Biochemist: The target is the sulfur carrier protein ThiS from Actinomycetes: MNDTKAPLILNGQAEAHAELSVLELIRRETGLALGADGRTAEGTSPGLAAAVNDEVVPRSAWAGTPLQPGDRIELLSAVQGG

The starting antibody Fv is: VH: QVQLQESGPGLVKPSETLSLTCTVSGFSLDDAIIHWVRQAPGKGLEWLGVIVDDGPKGYNTPFTSRLTISVDTSKNQFSLKLSSVTAADTAVYYCARKVKGRLVHWGQGTLVTVSS VL: EIVLTQSPDFQSVTPKEKVTITCRASQSIGNRLHWYQQKPDQSPKLLIKHASTLESGIPSRFSGSGSGTDFTLTINSLEAEDAATYYCQQHSGFTFTFGQGTKLEIK

In silico complex, binder last:
Amino acid sequence: MNDTKAPLILNGQAEAHAELSVLELIRRETGLALGADGRTAEGTSPGLAAAVNDEVVPRSAWAGTPLQPGDRIELLSAVQGG
Amino acid sequence: QVQLQESGPGLVKPSETLSLTCTVSGFSLDDAIIHWVRQAPGKGLEWLGVIVDDGPKGYNTPFTSRLTISVDTSKNQFSLKLSSVTAADTAVYYCARKVKGRLVHWGQGTLVTVSS
Amino acid sequence: EIVLTQSPDFQSVTPKEKVTITCRASQSIGNRLHWYQQKPDQSPKLLIKHASTLESGIPSRFSGSGSGTDFTLTINSLEAEDAATYYCQQHSGFTFTFGQGTKLEIK
């Protein structure tokens, strides 16, 4: 029988689970070539912060944080409020 | 050791902009999560907003049109500006560092009084 | 939006008495609930983290319990220095909410 993994919930929207880290998700969402430190070669940040299952994942931990089936991800933008 | 210290004007006139700074030491700004909280005299704690690293920020809904939170990493300073103030904005203003979901390190607070 | 409701708002207490303060969340927050003590003219101080874990340096007469929506802070054998206002706080991603506070005064 087919093994259907629970979807990821990104900012309240379901999507099919994929084998991604938080860093890879942010690369996908921004289109930016981010290094393991979550910054471009020029040293700029992507203007996002992430929480997984209500716990903040700091930029230094993005590469080391794999997403699991059913994870709820919240992305906070630098343009919000300002 | 972690330290946070608020600095502000003490007195602000109605309709003007309240400006505060929070000078920090003892931790890297690259993973900093700083919250601003205020407390009107005799009232409870009110969350204002958050800034994460040197970019992402969020505001409590009532303040979205008046509040700006920012950071200057060269000065180890976080800043808050609240525009169009009224007497209701009179409060002690705190900055606090979040660690694993809770506010572990707090500044001493600075009182801002809005009065003519 | 998650609302935290504390009870009571105010309580006049006698030293050595057992004191119970409650915090109710408008929806389940697991153990993402923390308790703070604030004495007059001081910044808040963390007492209990993750509903039930005592912060380092906090006297053992303080304890916390609960999960989901209903949480309790207990002071076993109240000391005069425990007169303060107590706040619960929850986190959800990047946002916080505080309960309205419970003020304890010594009779």
């Amino acid at each position: 029988m087919n093994d259907t993994k629970a979807p990821l919930i990104l900012n309240g929207q379901a999507e099919a689970h994929a084998e991604l880290s938080v860093l890879e998700l942010i690369r996908r969402e921004t289109g930016l070539a981010l290094g393991a430190d979550g910054r471009t070669a020029e040293g700029t940040s992507p203007g996002l912060a992430a929480a997984v299952n209500d716990e903040v994942v700091p930029r230094s931990a993005w590469a080391g944080t794999p997403l699991q089936p059913g994870d709820r991800i919240e992305l906070l933008s630098a343009v919000q409020g300002g | 050791q972690v330290q946070l210290q608020e600095s502000g004007p003490g007195l602000v006139k109605p309709s003007e902009t309240l400006s505060l700074t929070c000078t920090v030491s003892g931790f890297s700004l690259d993973d900093a999560i700083i919250h601003w909280v205020r407390q009107a005299p005799g009232k409870g704690l009110e969350w204002l907003g958050v800034i994460v690293d040197d970019g992402p920020k969020g505001y409590n809904t009532p303040f979205t049109s008046r509040l700006t939170i920012s950071v200057d990493t060269s000065k180890n300073q976080f800043s808050l500006k609240l525009s169009s103030v009224t007497a209701a904005d009179t409060a002690v203003y705190y900055c606090a560092r979040k660690v694993k979901g809770r506010l572990v390190h707090w500044g001493q607070g600075t009182l801002v009084t809005v009065s003519s | 939006e998650i609302v935290l409701t504390q009870s009571p708002d105010f309580q006049s207490v006698t030293p050595k008495e057992k004191v119970t303060i409650t915090c109710r969340a408008s929806q389940s927050i697991g153990n993402r609930l923390h308790w703070y003590q604030q004495k007059p003219d001081q910044s808040p101080k963390l007492l209990i983290k993750h509903a039930s874990t005592l912060e380092s340096g906090i006297p053992s007469r303080f304890s916390g319990s609960g999960s989901g929506t209903d949480f309790t802070l207990t002071i076993n054998s109240l000391e005069a220095e425990d007169a303060a206002t107590y706040y619960c706080q929850q986190h959800s991603g990047f946002t916080f909410t505080f309960g309205q506070g419970t003020k304890l005064e010594i009779k």

Structural biologist: Every structure and binding outcome here is predicted from a modelled interface, not measured.

Biochemist: Numbering sequentially along each chain, is light F94Y worth making?

Structural biologist: Probably not; binding is predicted to fall sharply. Light F94, in CDR-L3, rests against target A49, A50, A51, V56, E74 and L76, a largely nonpolar patch. The added hydroxyl may be costly to bury there, but the variant cannot be placed reliably on the target, so its contacts are unknown. The starting design remains the reference.

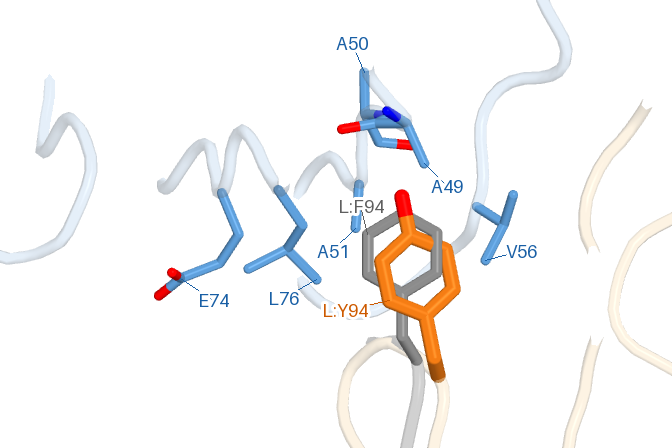
Light F94Y beside target A49, A50, A51, V56, E74 and L76, with the old side chain gray, the new one orange and target residues blue. Dashes in these pictures mark polar contacts in a single prediction; the text follows the consensus of the predictions, so the two can differ.

Biochemist: Would heavy G58K bind any differently from the reference?

Structural biologist: Yes, much more strongly, by prediction. The glycine in CDR-H2 only grazes target L76. Lysine lays its long side chain against that leucine and forms a salt bridge with target E74, and either could contribute. This variant becomes the reference.

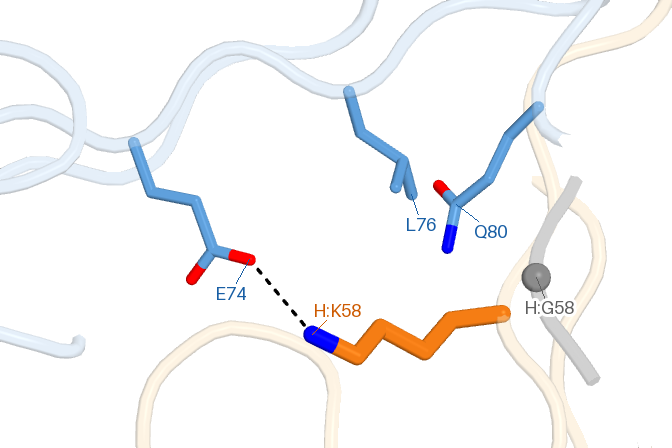
Heavy G58K with target E74, L76 and Q80.

Biochemist: Does heavy K57T/V99I favour or disfavour binding?

Structural biologist: It favours predicted binding and becomes the reference. Heavy 57 skims the target before and after, and heavy 99 has no lasting contact either way. Heavy P56 gains packing against target A78, while heavy K58 loses its salt bridge, suggesting that bridge is dispensable. The contacts don't clearly explain the gain, and neither substitution can take sole credit.

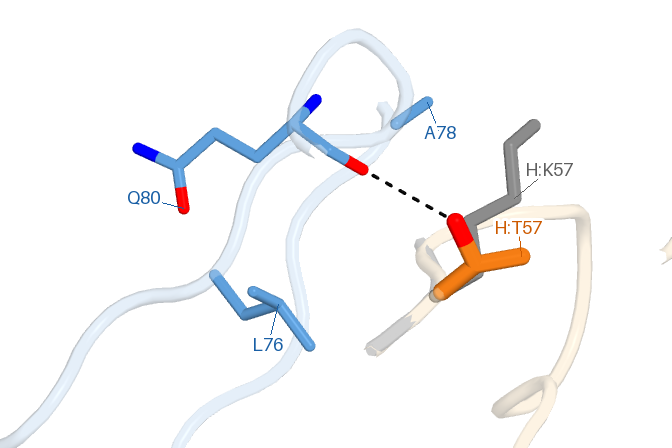
Heavy K57T with target L76, A78 and Q80.

Biochemist: What does heavy D53P/D54S do to affinity?

Structural biologist: It greatly reduces predicted affinity. Proline gives up heavy D53's salt bridge to target R59, and serine trades heavy D54's hydrogen bond to target S45 for one to the L48 backbone. Heavy D31 also loses its bonds to the target backbone at R59 and S60, although heavy K58 regains its bridge. Removing two acids near an arginine plausibly hurts, and proline may also strain the loop.

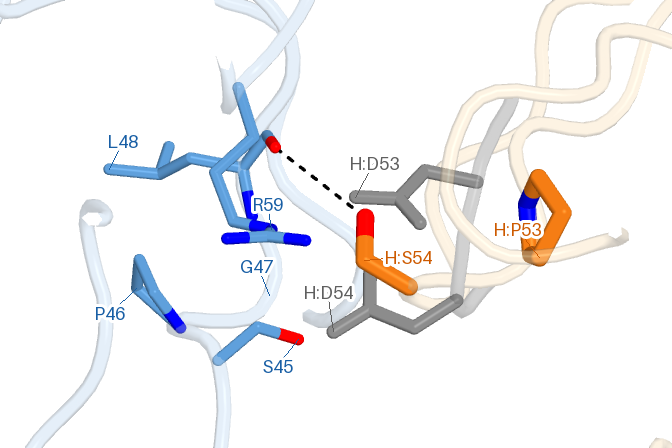
Heavy D53P/D54S with target S45, P46, G47, L48 and R59.

Biochemist: Would you expect heavy P56A to loosen the antibody's hold?

Structural biologist: Yes, the modelled hold loosens. Proline nestles against target L48, A49, L76 and A78, whereas alanine only brushes them, probably because it is too small for this nonpolar surface. Heavy D31 also loses its hydrogen bond to the target S60 backbone.

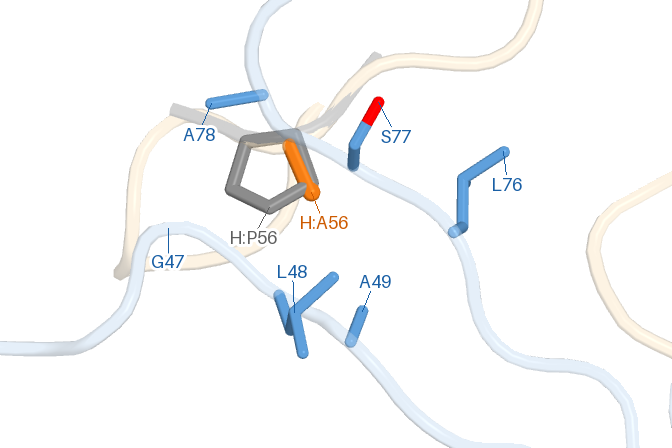
Heavy P56A with target G47, L48, A49, L76, S77 and A78.

Biochemist: True or false: relative to the reference, heavy D54E favours binding.

Structural biologist: False; predicted binding is about the same. The longer acid exchanges a hydrogen bond to target S45 for a salt bridge to target R39, while heavy I33 loses its packing against target V56. These changes may offset one another, and the reference keeps aspartate.

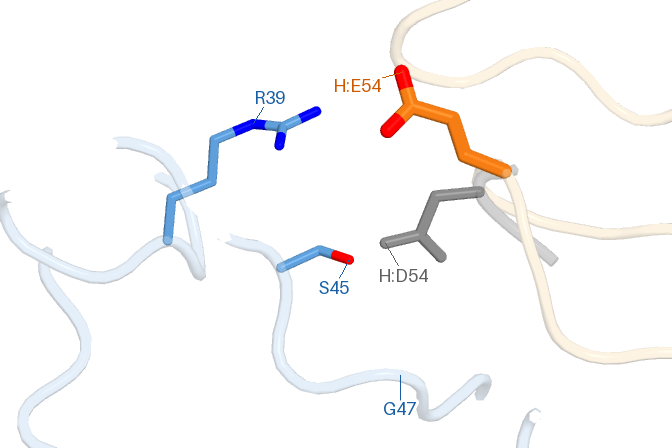
Heavy D54E with target R39, S45 and G47.

Biochemist: Is heavy D53L/D54F with light F94L worthwhile?

Structural biologist: Probably not; a large drop in binding is predicted. The substitutions remove the acids that engage target R59 and S45, along with the aromatic ring on the nonpolar patch. Any of those losses could matter, but no dependable model of the complex emerges to show what the replacements do.

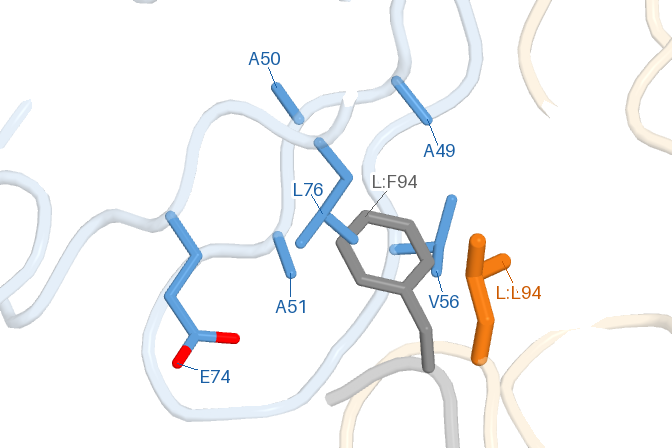
Light F94L with target A49, A50, A51, V56, E74 and L76.

Biochemist: Would heavy T57I with light R32Y bind any differently?

Structural biologist: Yes, more weakly in the prediction. Heavy 57 stays at the fringe of the interface. In CDR-L1, tyrosine keeps light R32's packing against target D54 but loses the salt bridge. New hydrogen bonds, from the tyrosine to the target N53 backbone and from light S92 to target D54, apparently don't compensate, though the isoleucine may share the blame.

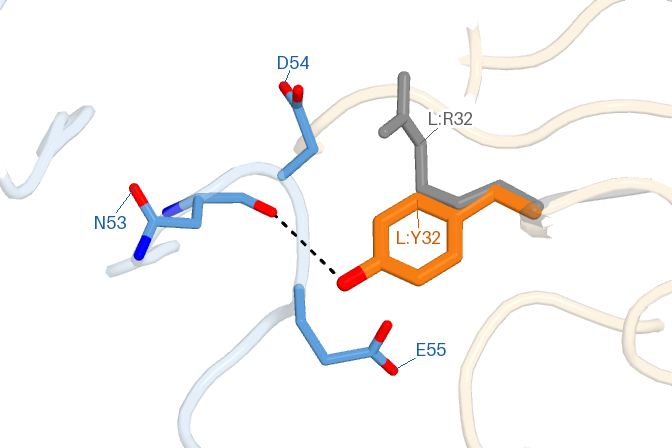
Light R32Y with target N53, D54 and E55.

Biochemist: Comment on whether heavy P56V/K98E with light S52T favours or disfavours binding.

Structural biologist: It favours computed binding, and all three substitutions enter the reference. Valine covers the same four target residues as proline, heavy 98 still only grazes target V56, and light 52 makes no persistent contact. Heavy D53 swaps its salt bridge for packing against target P58 and R59 and a hydrogen bond to the R59 backbone, while heavy D31 loses its bonds to the target backbone. Nothing here singles out a cause.

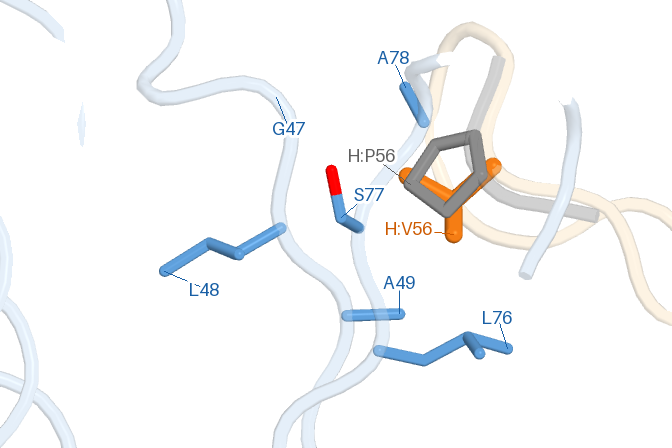
Heavy P56V with target G47, L48, A49, L76, S77 and A78.

Biochemist: How does heavy D54E/V56P affect affinity?

Structural biologist: It leaves predicted affinity essentially alone, so the reference stands. Heavy D54 now pairs with target R39 and R59 and hydrogen-bonds to S45; glutamate retains only the R39 bridge. Proline covers valine's patch plus target G47 and S77. Either the effects cancel or both substitutions are nearly neutral.

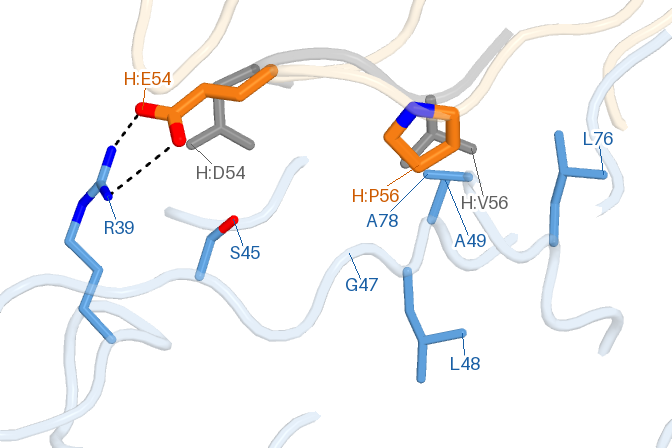
Heavy D54E/V56P with target R39, S45, G47, L48, A49, L76 and A78.

Biochemist: Would light F94D loosen the hold on the target?

Structural biologist: Yes, it is expected to loosen greatly. Of the ring's target partners, aspartate keeps only L76. Heavy V56 and K58 both lose their packing against that leucine, though heavy V52 gains contact with target V56. A short, charged side chain seems poorly suited to this greasy patch.

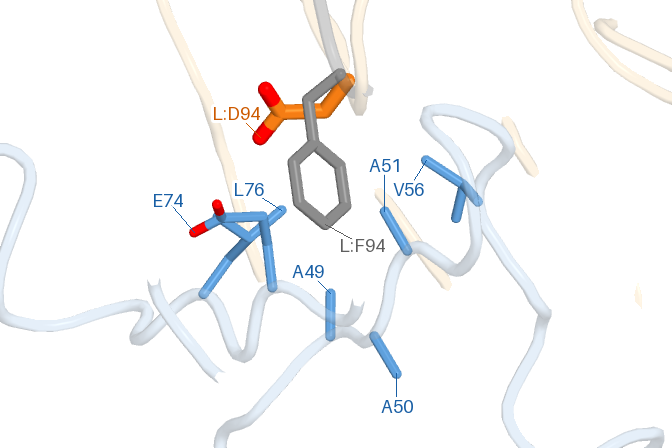
Light F94D with target A49, A50, A51, V56, E74 and L76.

Biochemist: True or false: heavy D53L with light G93N improves on the reference.

Structural biologist: False; it is predicted to weaken binding. Leucine merely brushes target R59, losing heavy D53's packing and its hydrogen bond to the backbone. Light N93 keeps glycine's backbone hydrogen bonds to target D54 and adds packing against target A51, D54 and E74. With further packing gained elsewhere, losing the aspartate looks the likelier cause, although neither substitution appears alone.

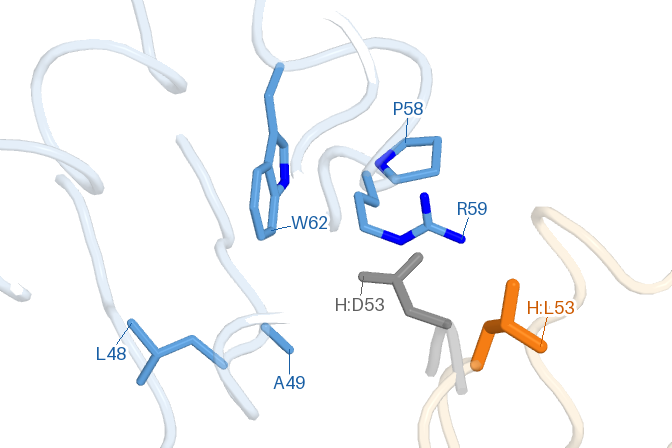
Heavy D53L with target L48, A49, P58, R59 and W62.

Biochemist: What about heavy V52W/D54E with light R32H: worth it?

Structural biologist: Probably not; predicted binding falls. Tryptophan keeps target A49 and reaches target V56, and glutamate preserves the aspartate's contacts. Histidine still lies against target D54 but forms no salt bridge. Heavy I33 and D53 lose contacts while heavy D31 gains some. The missing charge pair or rearrangement around the bulky tryptophan could be responsible.

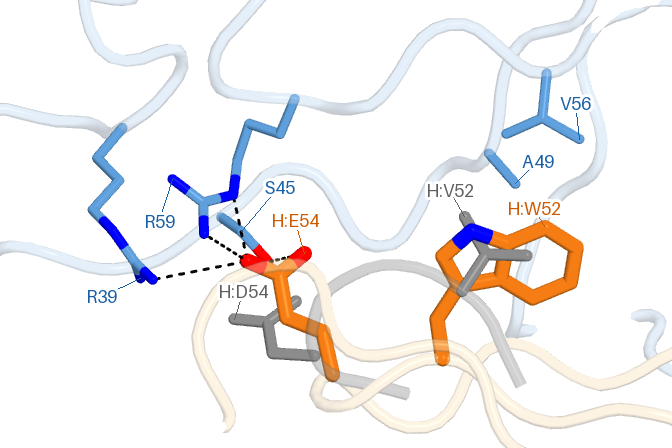
Heavy V52W/D54E with target R39, S45, A49, V56 and R59.

Biochemist: Would heavy K58L with light R32Y bind differently from the reference?

Structural biologist: Yes, it is modelled to bind more weakly. Leucine preserves the packing against target L76. Tyrosine contacts target D54 and E55 and bonds to the N53 backbone, but the salt bridge goes, as does heavy K100's packing against target E55. Every variant replacing light R32 fares worse, which suggests its charge matters, though other substitutions always accompany it.

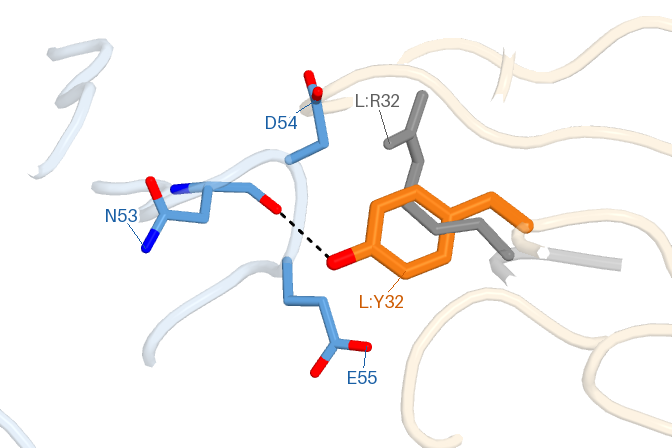
Light R32Y with target N53, D54 and E55.

Biochemist: Does heavy D54E alone favour or disfavour binding in the current reference?

Structural biologist: It does neither appreciably, by prediction. Glutamate keeps the bridge to target R39 and loses the links to S45 and R59. Heavy D53 takes up a bridge to target R59, giving up its P58 packing and backbone bond. The neighbouring acids seem able to share the work.

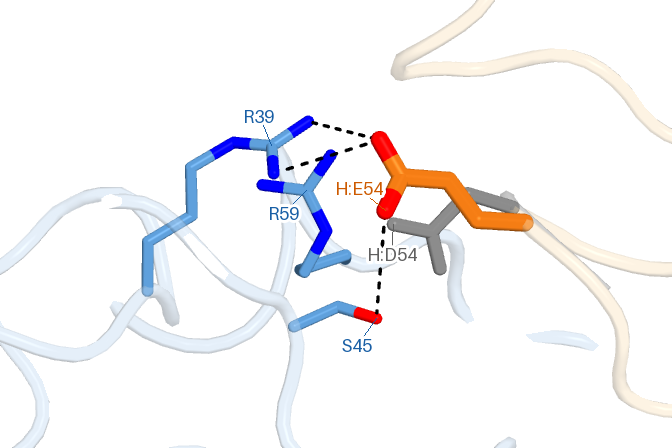
Heavy D54E with target R39, S45 and R59.

Biochemist: Which design is best overall?

Structural biologist: The one carrying heavy P56V/K57T/G58K/K98E/V99I and light S52T. It is predicted to bind far better than the starting design, with a confidently modelled interface.

Its sequence is: VH: QVQLQESGPGLVKPSETLSLTCTVSGFSLDDAIIHWVRQAPGKGLEWLGVIVDDGVTKYNTPFTSRLTISVDTSKNQFSLKLSSVTAADTAVYYCAREIKGRLVHWGQGTLVTVSS VL: EIVLTQSPDFQSVTPKEKVTITCRASQSIGNRLHWYQQKPDQSPKLLIKHATTLESGIPSRFSGSGSGTDFTLTINSLEAEDAATYYCQQHSGFTFTFGQGTKLEIK

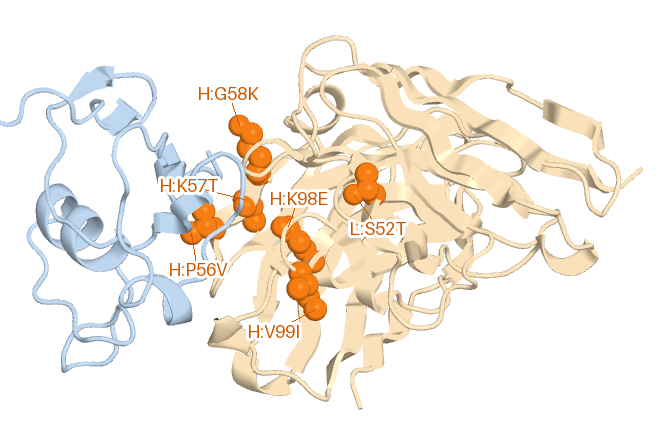
The whole final complex, with the target pale blue, the antibody pale orange and side chains that differ from the start as orange spheres.

Biochemist: What does this target want from a binder?

Structural biologist: The predictions favour nonpolar cover around target A49 and L76, flanked by complementary charges. Light 94 does best as phenylalanine, with tyrosine and aspartate both far worse. Heavy 56 suits valine or proline rather than alanine. At heavy 58, lysine reaching target L76 in place of glycine gives the clearest gain from a single substitution.

Near target R39 and R59, the predictions favour aspartate at heavy 53 and either acid at heavy 54; opposite target D54, they favour arginine at light 32. The evidence for heavy 53 and light 32 comes only from combined substitutions. Overall, the models argue against neutralising those charges, shrinking heavy 56 or adding polarity at light 94.